Substitutions in a minibinder against an FGGY carbohydrate kinase domain

The target is the carbohydrate kinase FGGY N-terminal domain-containing protein from Paracoccaceae.

Target sequence: MSSFAGIDLGSSGIKIALVDEEGTCLATASRRSQVDIPRPGWSQQDPEQWWALTKDIFDELAAGHPEIMAGLSGVSLSGHMLGQVLLDENDRPTTPCMLWNDQRSLAECDELLERVPDIGWRTNGQPDPGLTAPKLLWLVVS

Starting binder sequence: LRRRIKRGDKLISLNGETFRDSDGKIVSYSHIIRLTDDGFHVRPLSSDPDADFSNFEDLLNEIFR

Predicted starting complex, target first:
């Protein structure tokens, strides 16, 4: 029998559901995660936390549901809306992930509007500190 | 220095962000942005042969020139 894992990466926690081919939930497990707020307006997480918690959840599911896990035929991932992860050439995270509600790149949003007046059309919305371009500009300006 | 992006770095962005392709269509793809000698290059995280990031790629390179 085939089973499938759906991973929901959220900023407050990570949840894994094991489902069958029809989508019926066979088992779930989760872990809470922590958001780091080193300064007012900053909101970030270490991607290594996501990996460690995900492994813990799979270990729990393997211990509790070995037959379901033995039939695992696929894994899908969703979540971390507007999350961006910076990796070096060795696929290691180099900075914490700035979350969707991180506000540090507000000034960069204003700069983008001034420099690229049609940016709202090109990116389907006004610059927002949760989006890639402002975060990337912040990362470049050291 | 820890805020700088270096040659060979990549940024992975998951779903939720939208932008317009070269035809003006609104699209949303998980993507990888690489900093190379030639500038920023954007490609889909999945193998979607129809994904068009040229407008977004141009935008990034305009911002950082």
């Amino acid at each position: 029998m085939s089973s499938f894992a759906g991973i929901d990466l959220g900023s407050s926690g990570i949840k894994i559901a094991l489902v069958d081919e029809e989508g019926t939930c066979l088992a779930t497990a989760s872990r809470r995660s922590q958001v780091d707020i080193p300064r007012p307006g900053w909101s970030q997480q270490d991607p290594e936390q996501w990996w460690a918690l995900t492994k813990d959840i799979f270990d729990e599911l393997a211990a509790g549901h070995p037959e379901i896990m033995a039939g695992l035929s696929g894994v899908s991932l969703s979540g971390h809306m507007l999350g961006q992860v910076l990796l070096d050439e060795n696929d290691r995270p180099t900075t914490p992930c700035m979350l969707w509600n991180d506000q540090r790149s507000l000034a960069e949003c204003d700069e983008l509007l001034e420099r690229v007046p049609d940016i709202g059309w090109r990116t389907n919305g006004q610059p927002d500190p949760g989006l890639t371009a402002p975060k990337l500009l912040w990362l470049v300006v050291s | 220095l820890r805020r700088r992006i270096k040659r060979g770095d990549k940024l992975i962005s998951l779903n939720g962000e939208t932008f317009r392709d070269s035809d003006g269509k609104i699209v949303s793809y998980s993507h990888i942005i690489r900093l190379t000698d030639d500038g920023f290059h954007v490609r889909p995280l999945s193998s979607d042969p129809d994904a068009d990031f040229s407008n977004f790629e141009d935008l990034l390179n305009e911002i950082f020139r």

Every structure and binding outcome here is computed, and none is measured.

Q: What does T18S do in the binder's second strand?

A: Predicted binding is essentially unchanged, so the starting design remains the baseline. Serine keeps the hydrogen bond to target N124 but loses threonine's packing against it, which suggests that the methyl group adds little.

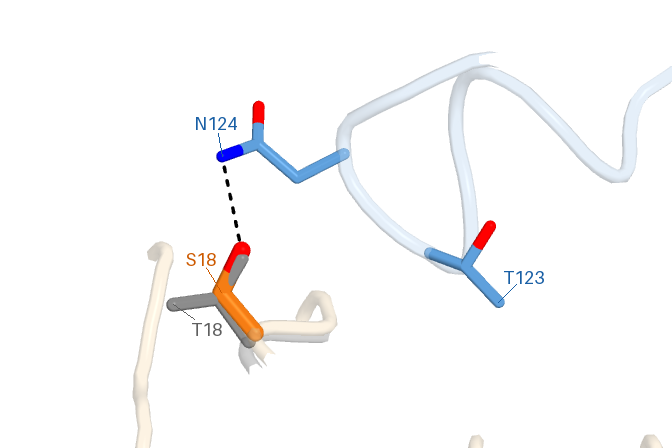
T18S beside target T123 and N124, with the old side chain gray, the new one orange and target residues blue. Here and below, any dashes link polar atoms that lie close in one sampled model; the text goes by what most predictions agree on, which may be fewer bonds.

Q: How does L11F + E62K fare?

A: It ranks higher and becomes the baseline. In the first strand, leucine meets only target Q84, whereas phenylalanine spreads across a largely nonpolar patch including target L86, M98, L136 and L139. Binder S13 gains hydrogen bonds to target Q84 and T132. In the helix, E62K trades a salt bridge with target R122 for a nearby like charge. The new contacts may outweigh that cost, but neither substitution is tested alone.

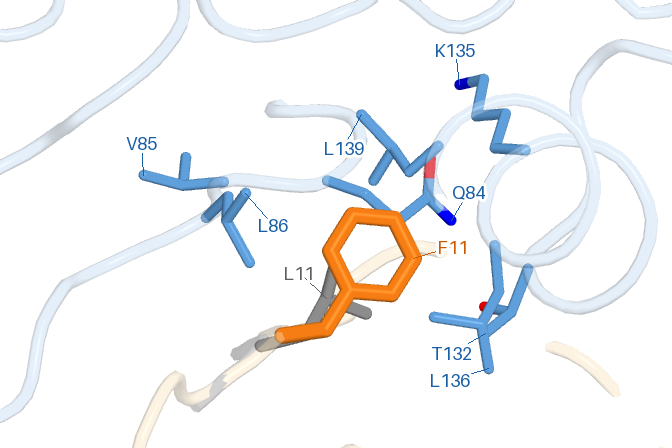
L11F with target Q84, V85, L86, T132, K135, L136 and L139.

Q: What about I12V, in the first strand?

A: It ranks about level with the baseline and is not kept. Valine, also branched and nonpolar, preserves both the backbone hydrogen bond with target V85 and the contact with target L87.

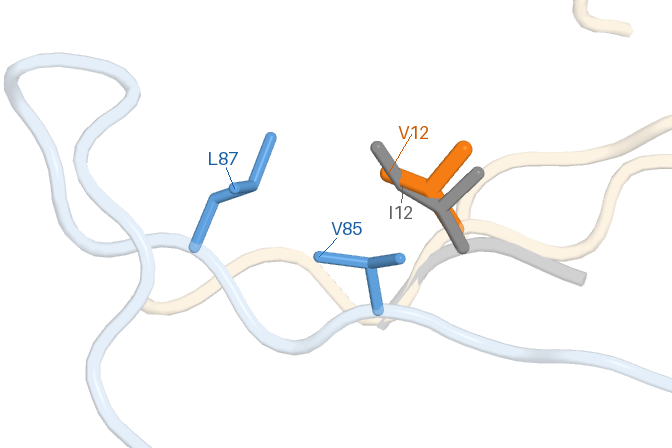
I12V with target V85 and L87.

Q: What comes of R7H + K10V + L60M?

A: The variant falls far behind in the prediction. Binder loop position 7 has no consistent contact either way. V10 keeps the backbone bond to target L87 but cannot form lysine's salt bridge with target D91, and helix position 60 switches from target L136 to A133. Losing the charge pair is one plausible cost.

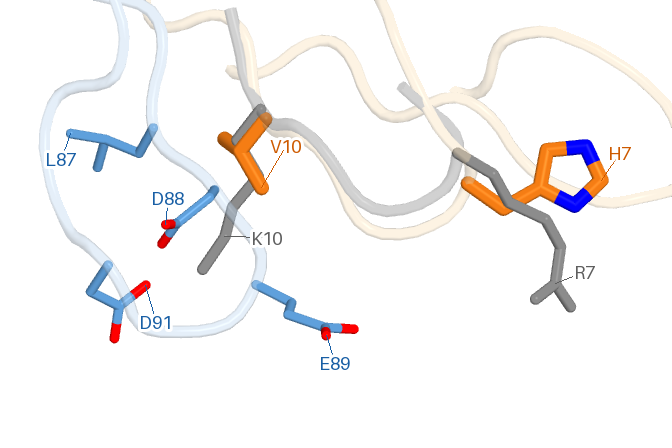
K10V and R7H with target L87, D88, E89 and D91.

Q: And K10R + I33L + K62L?

A: Predicted binding is greatly reduced. R10 retains the salt bridge to target D91, L33 still rests on target L136, and L62 exchanges a like-charge pairing for contact with target V116. These local contacts do not explain the drop, although elsewhere binder I5 and F11 lose some packing and S13 loses a hydrogen bond.

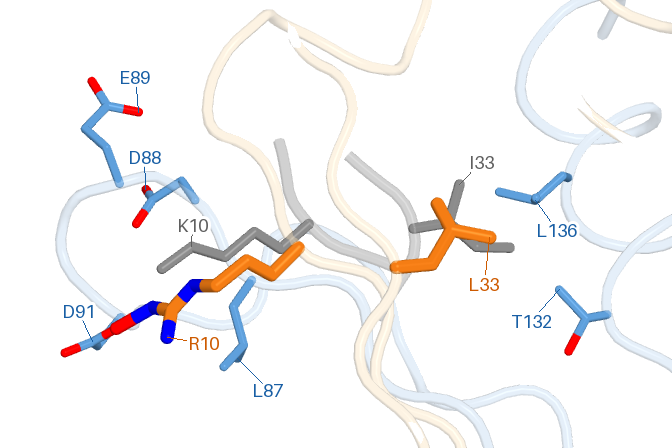
K10R and I33L with target L87, D88, E89, D91, T132 and L136.

Q: Where does L14K + F19V rank?

A: Lower than the baseline. Binder loop residue L14 only grazes target H80, L82 and G83, while lysine reaches target L77. V19, in the second strand, settles against target T123. Binder S13, however, loses its hydrogen bonds to target Q84 and T132, which may outweigh these gains.

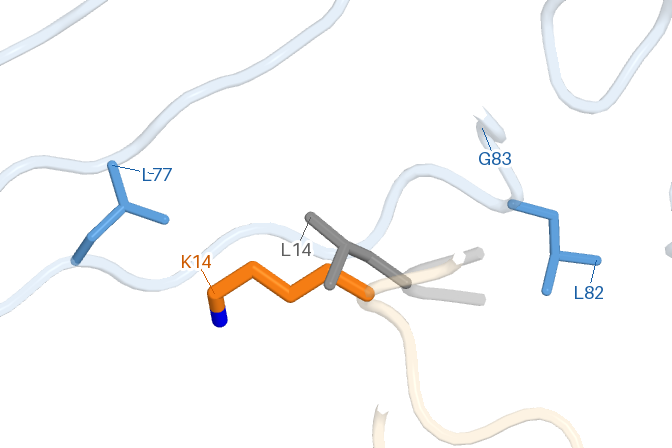
L14K with target L77, L82 and G83.

Q: What is the effect of N15W + N55W?

A: The pair is expected to hurt binding. In the loop, W15 replaces a hydrogen bond to target G130 with one to G79 and lies along target L77 to G79. In the helix, W55 leans on target R122, but the backbone bond there disappears, as does binder D58's salt bridge to R122. The bulky rings may displace useful polar contacts.

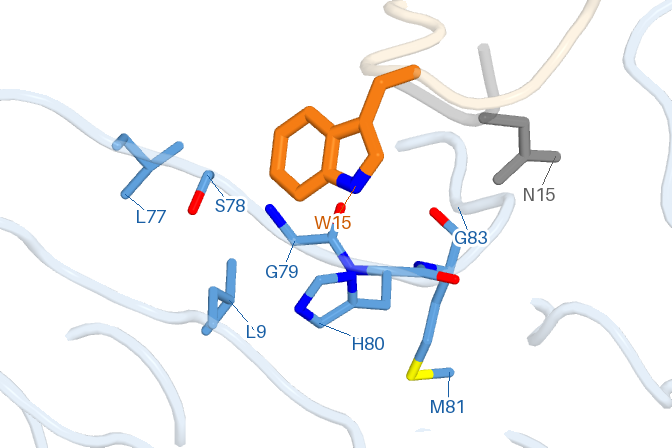
N15W with target L77, S78, G79, H80, M81 and G83.

Q: How does K10R + R20A compare?

A: It underperforms in silico. R10 keeps lysine's interactions and adds a hydrogen bond to the backbone of target D88. In the second strand, A20 retains backbone pairing with target R122 but gives up arginine's packing and hydrogen bond with target W121. That loss may matter, though K10R could share the blame.

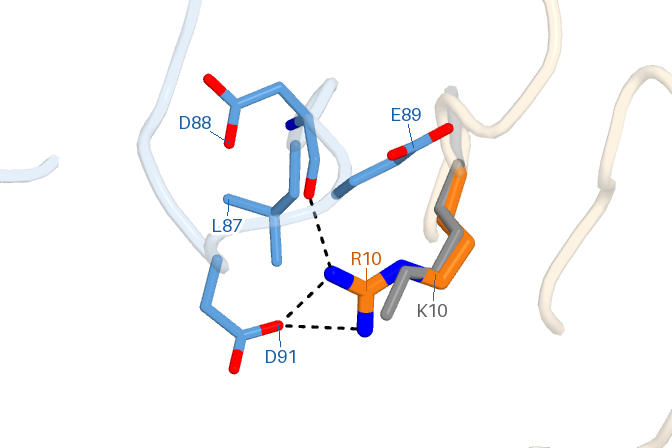
K10R with target L87, D88, E89 and D91.

Q: What happens with H31F, in the fourth strand?

A: It comes out far ahead in the prediction and becomes the baseline. Histidine scarcely reaches target T132, whereas phenylalanine sits against it, plausibly because a nonpolar ring suits threonine's methyl group. Binder L14 also gains contact with target W50, while binder F56 and L60 lose theirs with target T132 and L136, so the benefit may involve wider repacking.

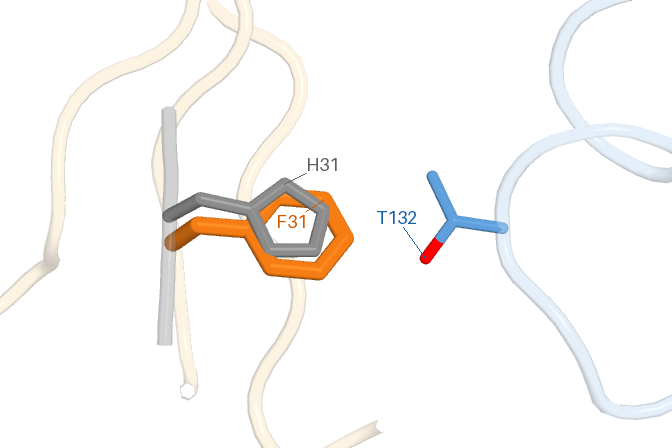
H31F with target T132.

Q: What does F31L + L59I + K62E do?

A: This variant ranks lower. L31 lacks the ring's contact with target T132, and I59 in the helix loses target V116 while keeping I119 and R122. E62 restores the salt bridge to target R122, which apparently cannot make up for the other changes.

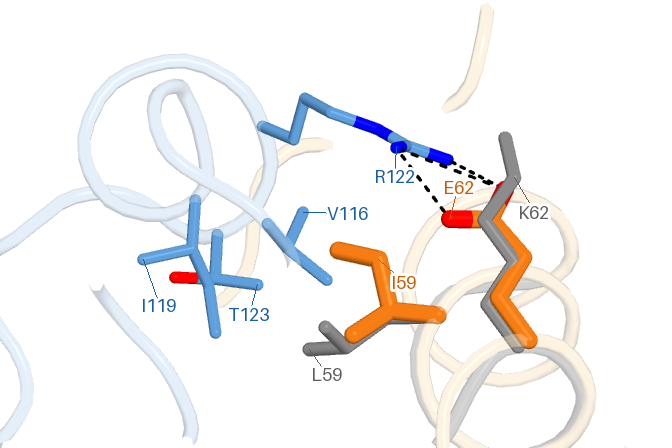
L59I and K62E with target V116, I119, R122 and T123.

Q: How about D9Q + I33V?

A: Predicted binding is reduced. In the first strand, Q9 stays on target L86, adding contact with target L87 and a hydrogen bond to T94. In the fourth, the shorter V33 only brushes target L136. Binder L14 also loses contact with target L82, and these mixed changes point to no single cause.

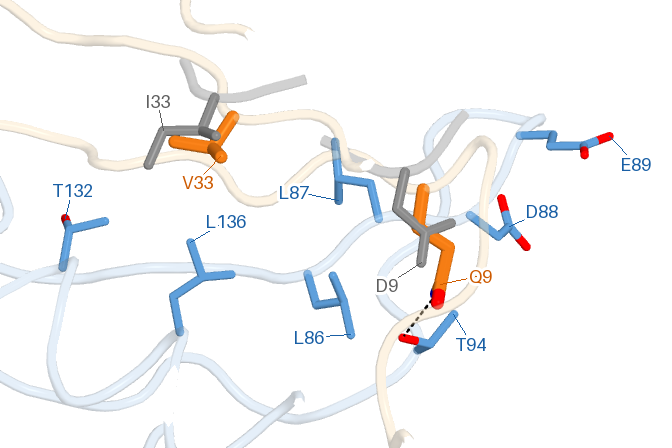
D9Q and I33V with target L86, L87, T94, T132 and L136.

Q: What follows from I12D?

A: It underperforms badly in silico. Both the backbone bond with target V85 and the packing against target L87 vanish, and neighboring binder F11 loses target M98 and K135. Since valine is tolerated here, the likely problem is a charge on a nonpolar surface, upsetting the strand pairing.

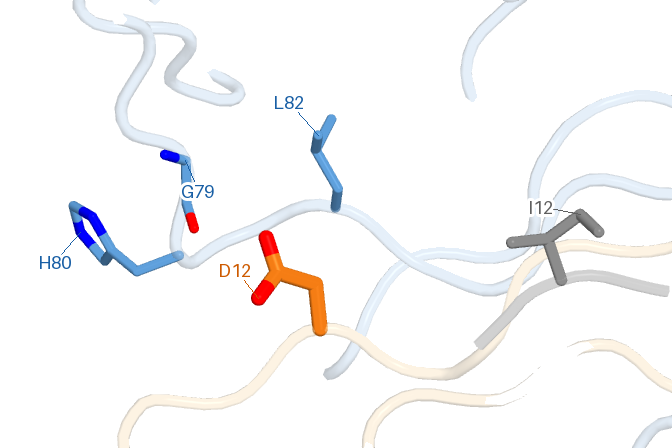
I12D with target G79, H80 and L82, the old binder superimposed on the new pose.

Q: Where does L1Q + I33V + F64L land?

A: It outperforms the baseline in silico and replaces it. Binder position 1 has no lasting contact either way, and V33 this time maintains contact with target L136. L64 largely gives up phenylalanine's packing against target L136, L137 and V140, but binder L60 now meets target A133 and L136, and binder N15 meets target L82. The helix may seat better, though no one substitution can be credited.

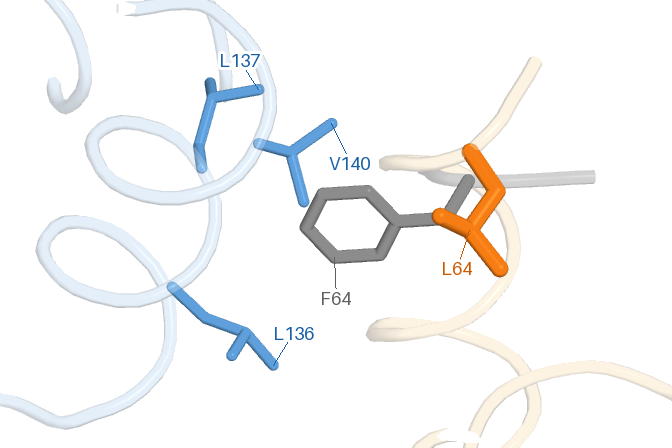
F64L with target L136, L137 and V140.

Q: What does F40E do in the fifth strand?

A: It ranks far lower. Phenylalanine rests on target L136, while glutamate finds no stable partner, and binder I5 and F11 lose packing too. A charge seems poorly suited to this hydrophobic cluster.

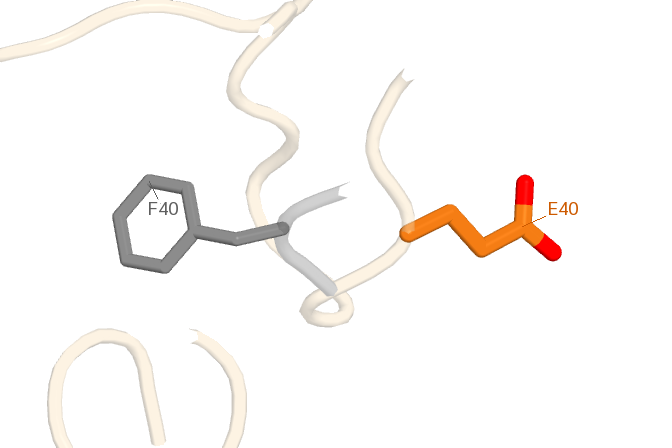
F40E, with the old binder superimposed on the new pose and no target residue near enough to draw.

Q: How does D9M + F11L turn out?

A: Predicted binding is about the same, and the baseline stays. L11 keeps target Q84, V85, L86, L136 and L139 but loses M98, T132 and K135. M9 extends beyond target L86 to D88 and T94. Either methionine compensates, or the ring at position 11 is dispensable in this setting.

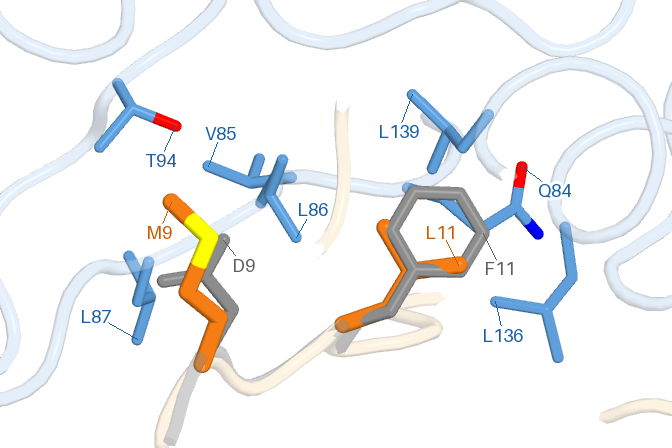
F11L and D9M with target Q84, V85, L86, T94, L136 and L139.

Q: And R2Q + E17I + F19Y?

A: Together they are expected to hurt binding considerably. Binder positions 2 and 19 make only glancing contact before and after. In the second strand, I17 still lies against target L131 and T132 but cannot make glutamate's hydrogen bonds to the side chain and backbone of T132. Binder S13 loses its bond to that threonine too, making this polar network the likeliest explanation.

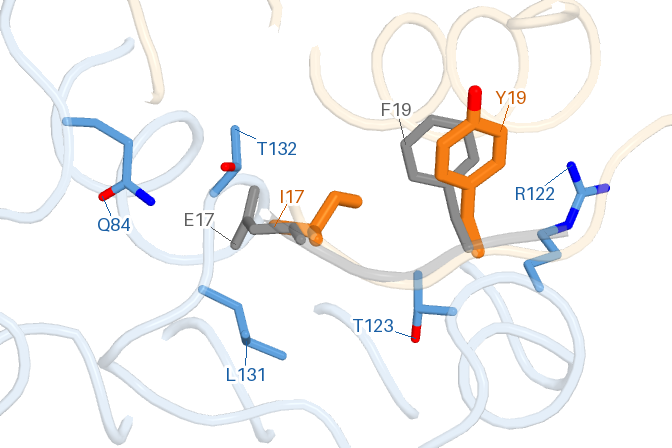
E17I and F19Y with target Q84, R122, T123, L131 and T132.

Q: Which design is best overall?

A: The one carrying L1Q + L11F + H31F + I33V + E62K + F64L. It ranks far higher than the start, and its interface is predicted with confidence.

Final binder sequence: QRRRIKRGDKFISLNGETFRDSDGKIVSYSFIVRLTDDGFHVRPLSSDPDADFSNFEDLLNKILR

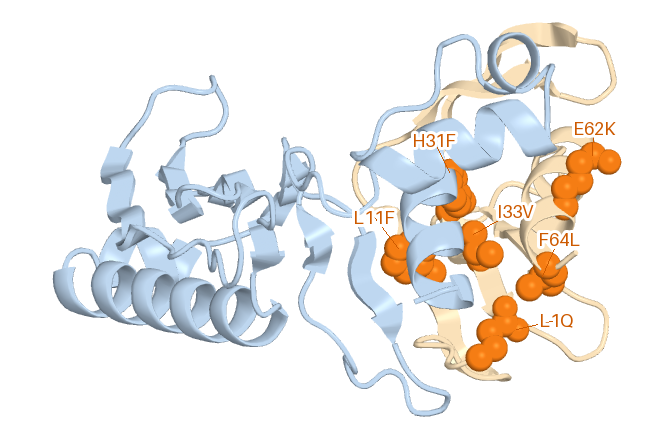
The final complex, with the target pale blue, the binder pale orange and side chains that differ from the start as orange spheres.

Q: What does this target want from a binder?

A: The predictions favor a strand whose backbone pairs with target L87 and V85 through binder positions 10 and 12. Along it, they favor lysine at 10 facing target D91, a large hydrophobic residue at 11, and isoleucine or valine at 12. Phenylalanine at binder position 31, against target T132, is the clearest single gain. Nonpolar binder residues V33, F40, L60 and I63 cover target L136, while binder L59 lies against target I119 and R122.

On the less direct evidence of combined substitutions, the predictions also favor keeping binder S13 and E17 hydrogen-bonded to target T132, and binder R20 against target W121. A salt bridge from binder position 62 appears optional. They most clearly disfavor acidic residues at binder positions 12 and 40, and they give no support to lysine at 14 or tryptophans at 15 and 55, whose variants gain packing but lose polar contacts.